This is a lecture on a single antibody Fv, a heavy variable domain (HC) paired with a light variable domain (LC). Its target is pyridoxamine 5'-phosphate oxidase from Methanospirillum. Every structure and every effect on binding described here comes from a computer model, not from a laboratory measurement, so whether any of these designs really binds is unknown.

Target sequence: MTQITEFFKPGTTVNIATIDDGLPRVRPFQFQFESDGKLFFCTAKTKDVYNQLTKNPAIEFVATSPEYVTMRVSGKVTFTDDKNLKEKILSGNELIKTIYQTSDNPVFTLFYLDHGSVKISTMTGEPDKYLTF

Starting design: VH: DVQLQESGPSLVKPSQTLSLTCSVTGDSITSSAWSWIRKFPGNRLEYMGYVLSDGSTYYNPSLKSRISITRDTSKNQYYLDLNSVTTEDTATYYCANAALAYWGQGTLVTVSA VL: DIVLTQSPATLSVTPGNSVSLSCRASQSEDAIIHWYQQKSHESPRLLIKYTEILESGIPSRFRGRGRGTRFRLSINSVETEDFGMYFCQQVSVRQFTFGGGTKLEIK

Residues are numbered straight along each chain, not by an antibody scheme.

In the starting model, both chains share one patch of the target. HC Tyr50 lies against target Leu95, and HC Leu52 against target Glu94. HC Ser53 hydrogen-bonds to Glu94 through both backbone and side chain, while HC Asp54 brings a second negative charge close to that same glutamate. The HC CDR3 adds two small residues, Ala98 beside target Thr98 and Ala99 beside target Gln101. On the LC side, Tyr50 and Ile53 cover the loop around target Asn105, Pro106 and Val107, Ile32 reaches Ala44, Lys47 and Tyr100, and Val93 meets Leu95. This design is the first baseline, and each step is compared with the baseline of its moment.

## Step 1: LC position 30

Q: LC Asp30, in CDR1, touches target Lys47 and hydrogen-bonds to it through its backbone. What happens with D30E, which keeps the negative charge but lengthens the side chain?

A: Predicted binding is unchanged, and the baseline stays as it is. Glu30 has no lasting contact with the target in the model, so the Lys47 contact is lost. The likely inference is that this contact contributes little to the prediction.

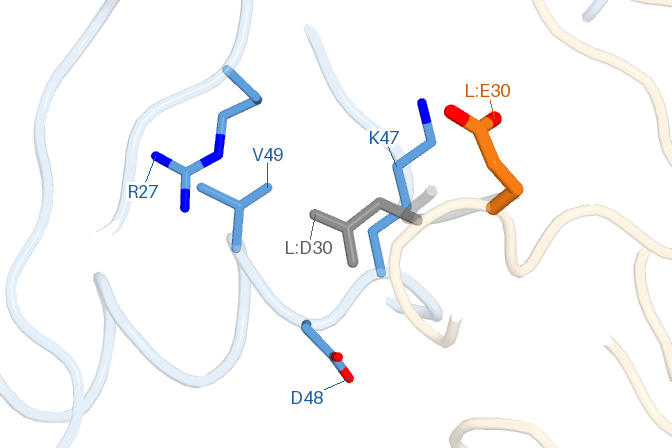
LC D30E beside target Arg27, Lys47, Asp48 and Val49, with the old side chain gray, the new one orange and the target blue. Throughout, dashed lines are the polar contacts of just the one model drawn; some don't hold up in repeat predictions, and the text doesn't count them.

## Step 2: HC position 53

Q: HC Ser53, in CDR2, makes two hydrogen bonds to target Glu94. What does S53K do, putting a long, positively charged side chain beside that acid?

A: There is no real change in predicted binding, so Ser53 remains in the baseline. Lys53 forms a salt bridge with Glu94 in place of the serine's hydrogen bonds. Opposite charges suit each other, but here one polar link seems simply to replace another.

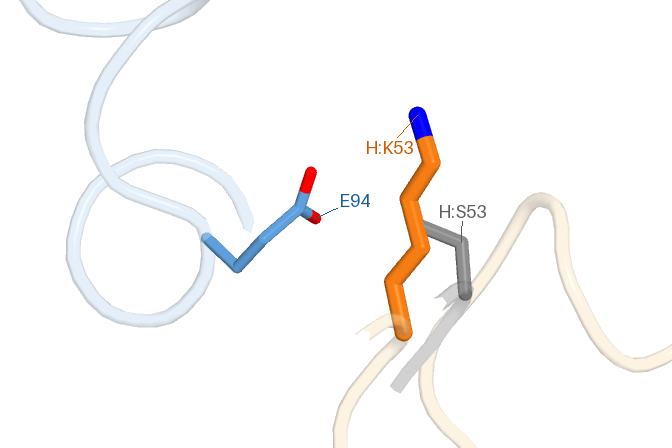
HC S53K beside target Glu94.

## Step 3: LC position 94

Q: LC Arg94, in CDR3, only grazes target Pro28. What does R94Y do, trading a charged chain for an aromatic ring?

A: Predicted binding is improved, and Tyr94 joins the baseline. The ring settles against Pro28, and nearby LC Phe96 now reaches target Leu95. An aromatic ring probably suits a proline better than a charged chain does.

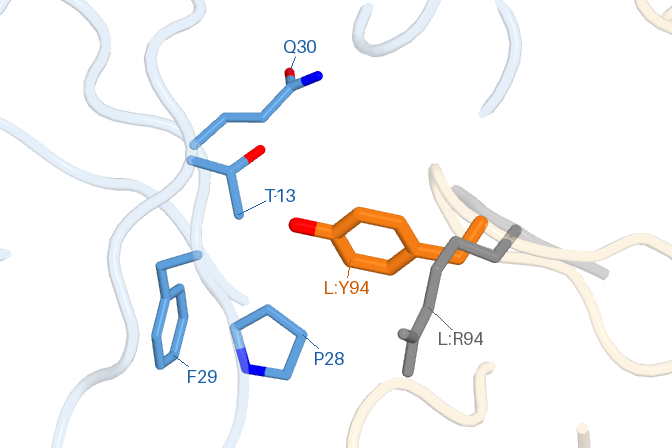
LC R94Y beside target Thr13, Pro28, Phe29 and Gln30.

## Step 4: LC position 91

Q: LC Val91, also in CDR3, lightly touches target Ile99. Does V91L, a slightly larger greasy side chain, matter?

A: Predicted binding is unchanged, and the baseline keeps Val91. Leu91 touches Ile99 just as lightly, though LC Phe96 gains contact with target Thr98. The added bulk apparently finds little new surface at this spot.

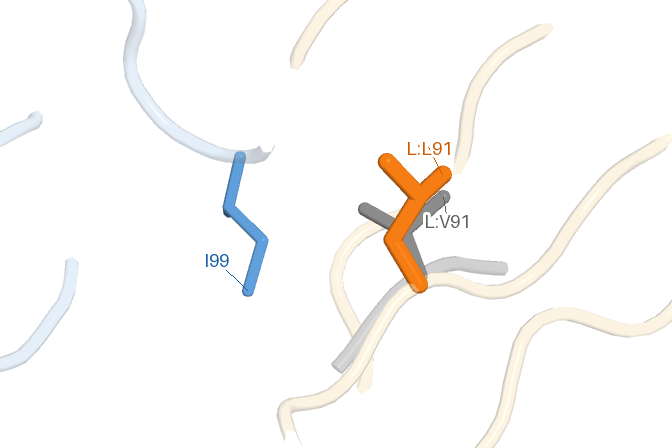
LC V91L beside target Ile99.

## Step 5: HC position 54

Q: HC Asp54, in CDR2, sits near target Glu94, negative beside negative. What follows from D54T, which removes the binder's charge?

A: The prediction hardly moves, and Asp54 stays. Thr54 makes only slight contact with Glu94. Relief from the like charges might have been expected to help, but the model also loses two LC contacts: Arg67 with the backbone of target Lys47, and Phe96 with Leu95. Those losses may offset any relief.

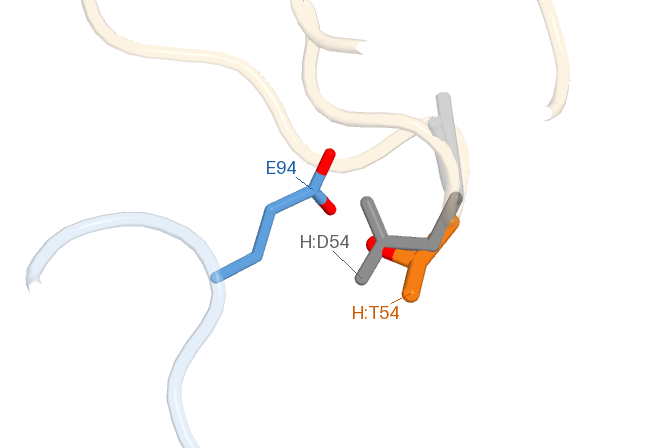
HC D54T beside target Glu94.

## Step 6: HC position 58

Q: HC Tyr58, at the far end of CDR2, has no lasting contact in the current baseline. What does Y58L do, with target Leu95 nearby?

A: Predicted binding comes out about level, so the edit is not carried forward. Leu58 brushes Leu95, and LC Val93 gains Ile99, but HC Tyr50 loses Leu95 and HC Ser53 loses its backbone hydrogen bond to Glu94. The gains and losses plausibly cancel.

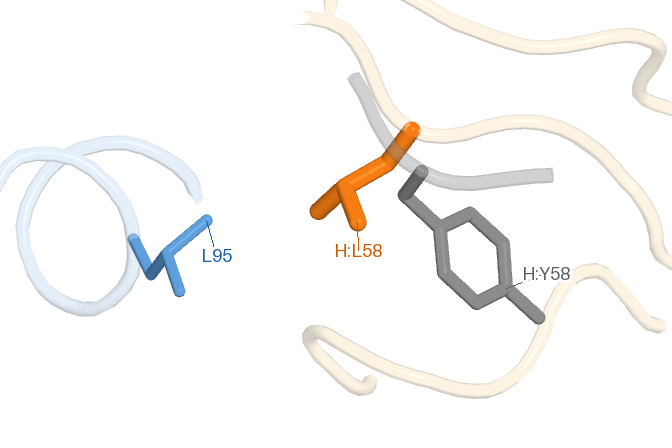
HC Y58L beside target Leu95.

## Step 7: LC positions 92 and 96

Q: Two CDR3 edits arrive together, S92D/F96R. LC Ser92 lightly touches target Ile99, and LC Phe96 lies on Leu95. What happens when both become charged?

A: Predicted binding is improved, and both edits enter the baseline. Asp92 touches Ile99 as lightly as serine did. Arg96 gives up Leu95 and hydrogen-bonds to target Thr98 instead, a sensible match of polar groups. Because the edits came as a pair, neither can be credited alone.

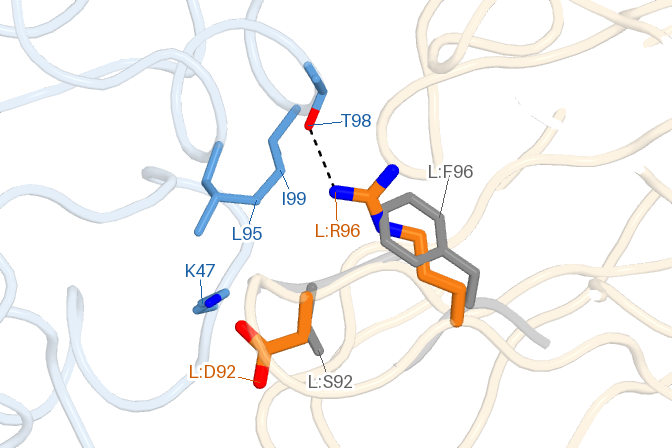
LC S92D/F96R beside target Lys47, Leu95, Thr98 and Ile99.

## Step 8: LC position 93

Q: LC Val93, in CDR3, rests on target Leu95. What does V93L do, adding a little greasy bulk?

A: The model predicts improved binding, and Leu93 becomes part of the baseline. Leu93 itself moves to target Gln30, while HC Tyr58 and LC Tyr94 both come to rest on Leu95. Two hydrogen bonds disappear, from LC Arg67 to the Lys45 backbone and from LC Tyr94 to Thr13. Fuller cover of greasy Leu95 is the likeliest reason for the gain.

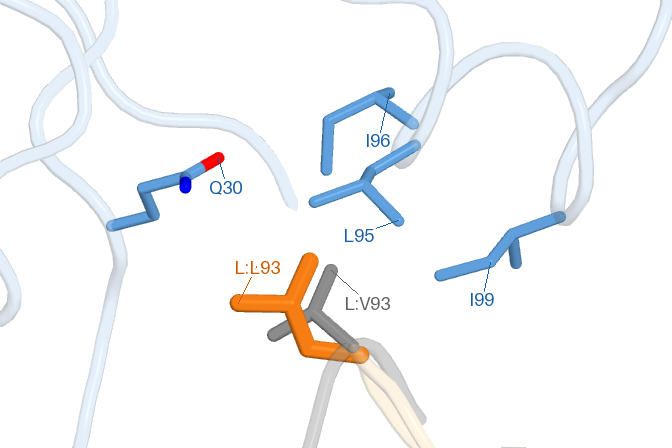
LC V93L beside target Gln30, Leu95, Ile96 and Ile99.

## Step 9: HC position 53 and LC position 94

Q: Now S53F on the HC is paired with Y94A on the LC. HC Ser53 hydrogen-bonds to target Glu94, and LC Tyr94 covers Leu95. What does the pair do?

A: Predicted binding is reduced, and the baseline is kept. Phe53 holds its backbone hydrogen bond and leans on Glu94 and Lys97, but the side-chain hydrogen bond is gone. Ala94 still touches Leu95, with far less side chain to do it. Either loss could matter, and the pairing cannot say which does.

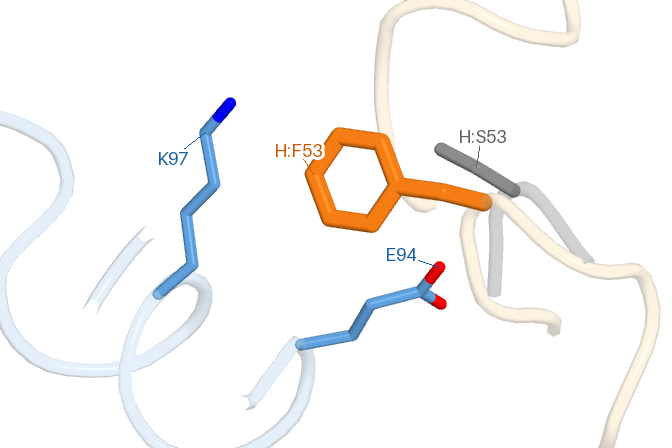
HC S53F beside target Glu94 and Lys97.

## Step 10: LC positions 51 and 52

Q: LC Thr51 and Glu52, in CDR2, both lightly touch target Thr46. What does T51Q/E52I do, with one longer polar side chain and one greasy one?

A: Predicted binding is improved, and both edits are carried forward. Gln51 hydrogen-bonds to Thr46, to its backbone and to the residue's side chain, while Ile52 rests against it. Neighboring LC Ile53 also gains contact with Val107. Firmer contact with Thr46 probably helps, though the two edits cannot be separated.

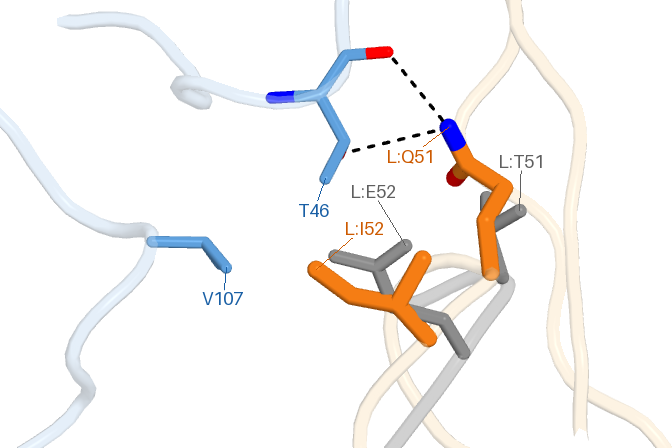
LC T51Q/E52I beside target Thr46 and Val107.

## Step 11: HC position 58 and LC position 51

Q: Two arginines are tried at once, Y58R on the HC and Q51R on the LC. HC Tyr58 now lies on target Leu95, and LC Gln51 hydrogen-bonds to Thr46. What happens?

A: This pair gives reduced predicted binding, so the baseline stands. Arg58 still touches Leu95. Arg51 keeps the bond to the Thr46 backbone and gains a salt bridge with Asp48, but loses its other hydrogen bond to Thr46. LC Ile32 also loses Ala44, and LC Arg67 loses two contacts. The contacts do not settle which change is to blame.

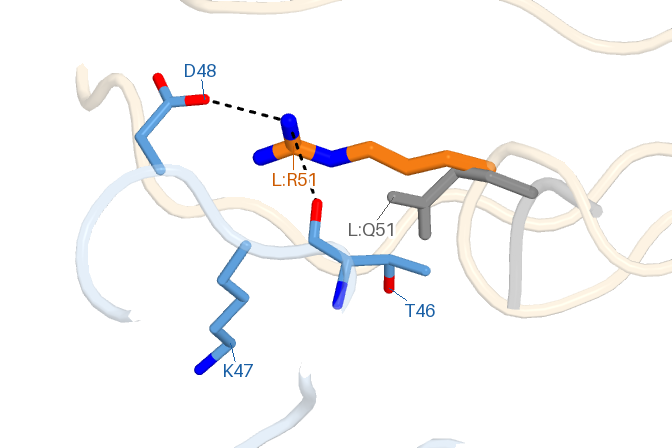
LC Q51R beside target Thr46, Lys47 and Asp48.

## Step 12: HC position 52

Q: HC Leu52, in CDR2, touches target Glu94 and Leu95. What does L52I do, keeping the size and greasiness but changing the shape?

A: Predicted binding is unchanged, and Leu52 stays in the baseline. Ile52 keeps Glu94 but loses Leu95. Since other residues still cover Leu95, this one contact may be expendable.

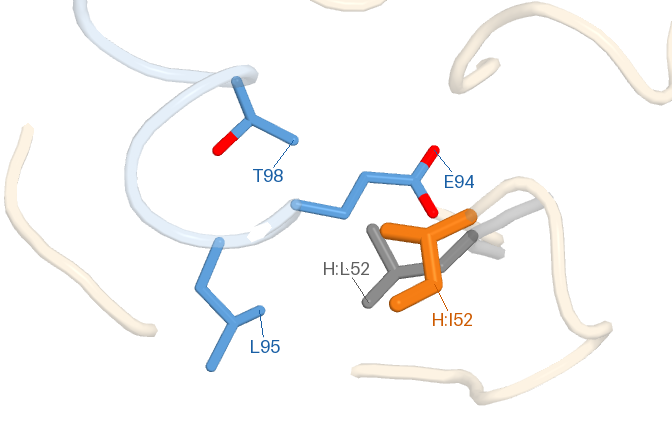
HC L52I beside target Glu94, Leu95 and Thr98.

## Step 13: HC positions 50 and 52

Q: What if Y50F/L52V trims two CDR2 neighbors together? HC Tyr50 lies on target Leu95, and HC Leu52 on Glu94 and Leu95.

A: Again the prediction is about the same, and neither edit is kept. Phe50 holds Leu95 and adds Thr98, while Val52 keeps only Glu94. HC Ser53 loses its backbone hydrogen bond to Glu94. Tyr50 made no hydrogen bond to the target in the baseline, which may be why losing its hydroxyl shows no cost.

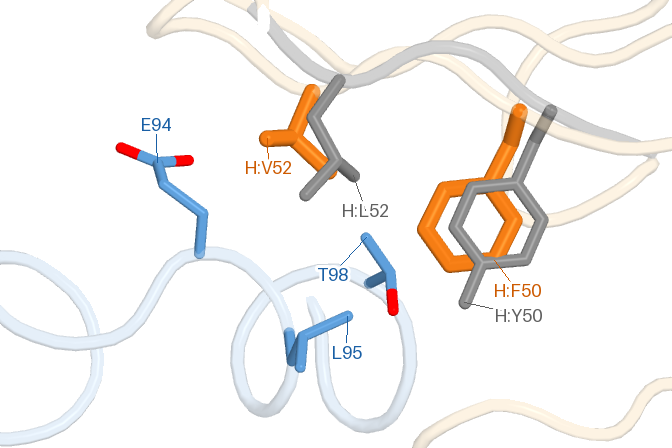
HC Y50F/L52V beside target Glu94, Leu95 and Thr98.

## Step 14: LC position 50

Q: LC Tyr50, in CDR2, touches target Ile99, Tyr100, Asn105 and Val107, with hydrogen bonds to the Ile99 backbone and to Asn105. What does Y50F do, removing only the hydroxyl?

A: Predicted binding is unchanged, and Tyr50 remains. Phe50 loses both hydrogen bonds and the contact with Asn105, yet still covers Ile99, Tyr100 and Val107. The aromatic ring seems to matter more here than the hydroxyl.

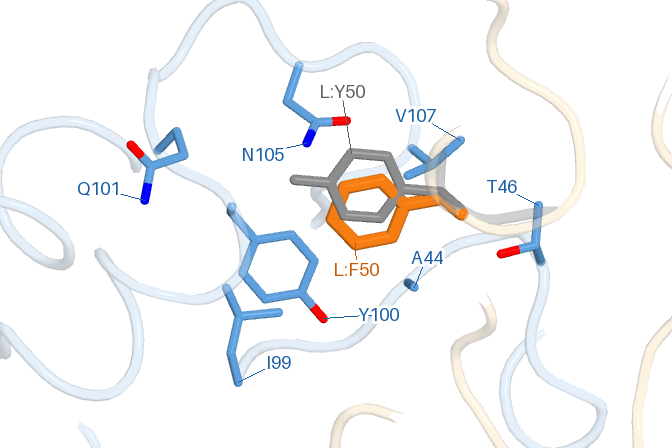
LC Y50F beside target Ala44, Thr46, Ile99, Tyr100, Gln101, Asn105 and Val107.

## Step 15: LC position 93

Q: LC Leu93 now rests on target Leu95. What does L93I do, swapping one greasy side chain for another of equal size?

A: Predicted binding does not change appreciably, and Leu93 stays. Ile93 touches Gln30 and Ile96 as well as Leu95, but these extra contacts bring no predicted gain. Either shape appears to serve.

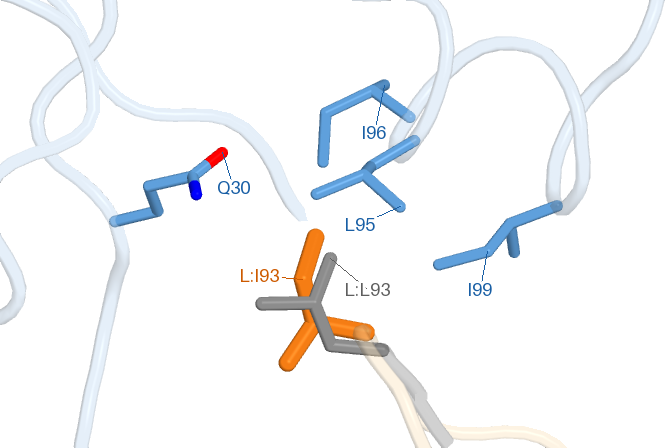
LC L93I beside target Gln30, Leu95, Ile96 and Ile99.

## Where the design ends

The best design overall is the baseline left standing after step 10. It differs from the start only in the LC, by T51Q/E52I/S92D/V93L/R94Y/F96R. Its predicted binding is far better than the starting design's, and the model is confident of how it sits.

Final design: VH: DVQLQESGPSLVKPSQTLSLTCSVTGDSITSSAWSWIRKFPGNRLEYMGYVLSDGSTYYNPSLKSRISITRDTSKNQYYLDLNSVTTEDTATYYCANAALAYWGQGTLVTVSA VL: DIVLTQSPATLSVTPGNSVSLSCRASQSEDAIIHWYQQKSHESPRLLIKYQIILESGIPSRFRGRGRGTRFRLSINSVETEDFGMYFCQQVDLYQRTFGGGTKLEIK

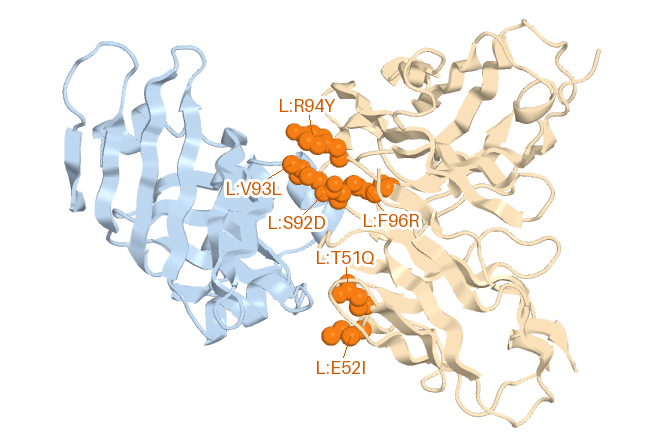
The whole final complex, target pale blue and binder pale orange, with the side chains that differ from the start as orange spheres.

## What this target wants from a binder

Q: What do the predictions favor?

A: Above all, they favor greasy and aromatic cover over target Leu95. In the final model it is shared by HC Tyr50, Leu52 and Tyr58 with LC Leu93 and Tyr94. At LC 93, leucine is predicted to do better than valine, and isoleucine does about as well as leucine. At LC 94, tyrosine beats arginine on its own evidence; alanine appeared only in a pair that did worse, so the case against it is weaker.

Around target Thr46, the predictions favor a polar glutamine at LC 51 beside a greasy isoleucine at LC 52, tested only together. Arginine at LC 96, facing Thr98, also looks favorable, though it arrived with Asp92. At LC 50 an aromatic ring is enough, with or without its hydroxyl.

Near target Glu94, HC 53 accepts serine or lysine. Phenylalanine there is a doubtful choice, as is arginine at HC 58 or LC 51, since each was seen only in a pair with reduced predicted binding. HC 52 tolerates several greasy side chains, and removing the charge at HC 54 brings no predicted gain.

The broader caution is not to count contacts as if each were worth the same. A new salt bridge to Glu94 brought no predicted gain, and one to Asp48 came with a loss.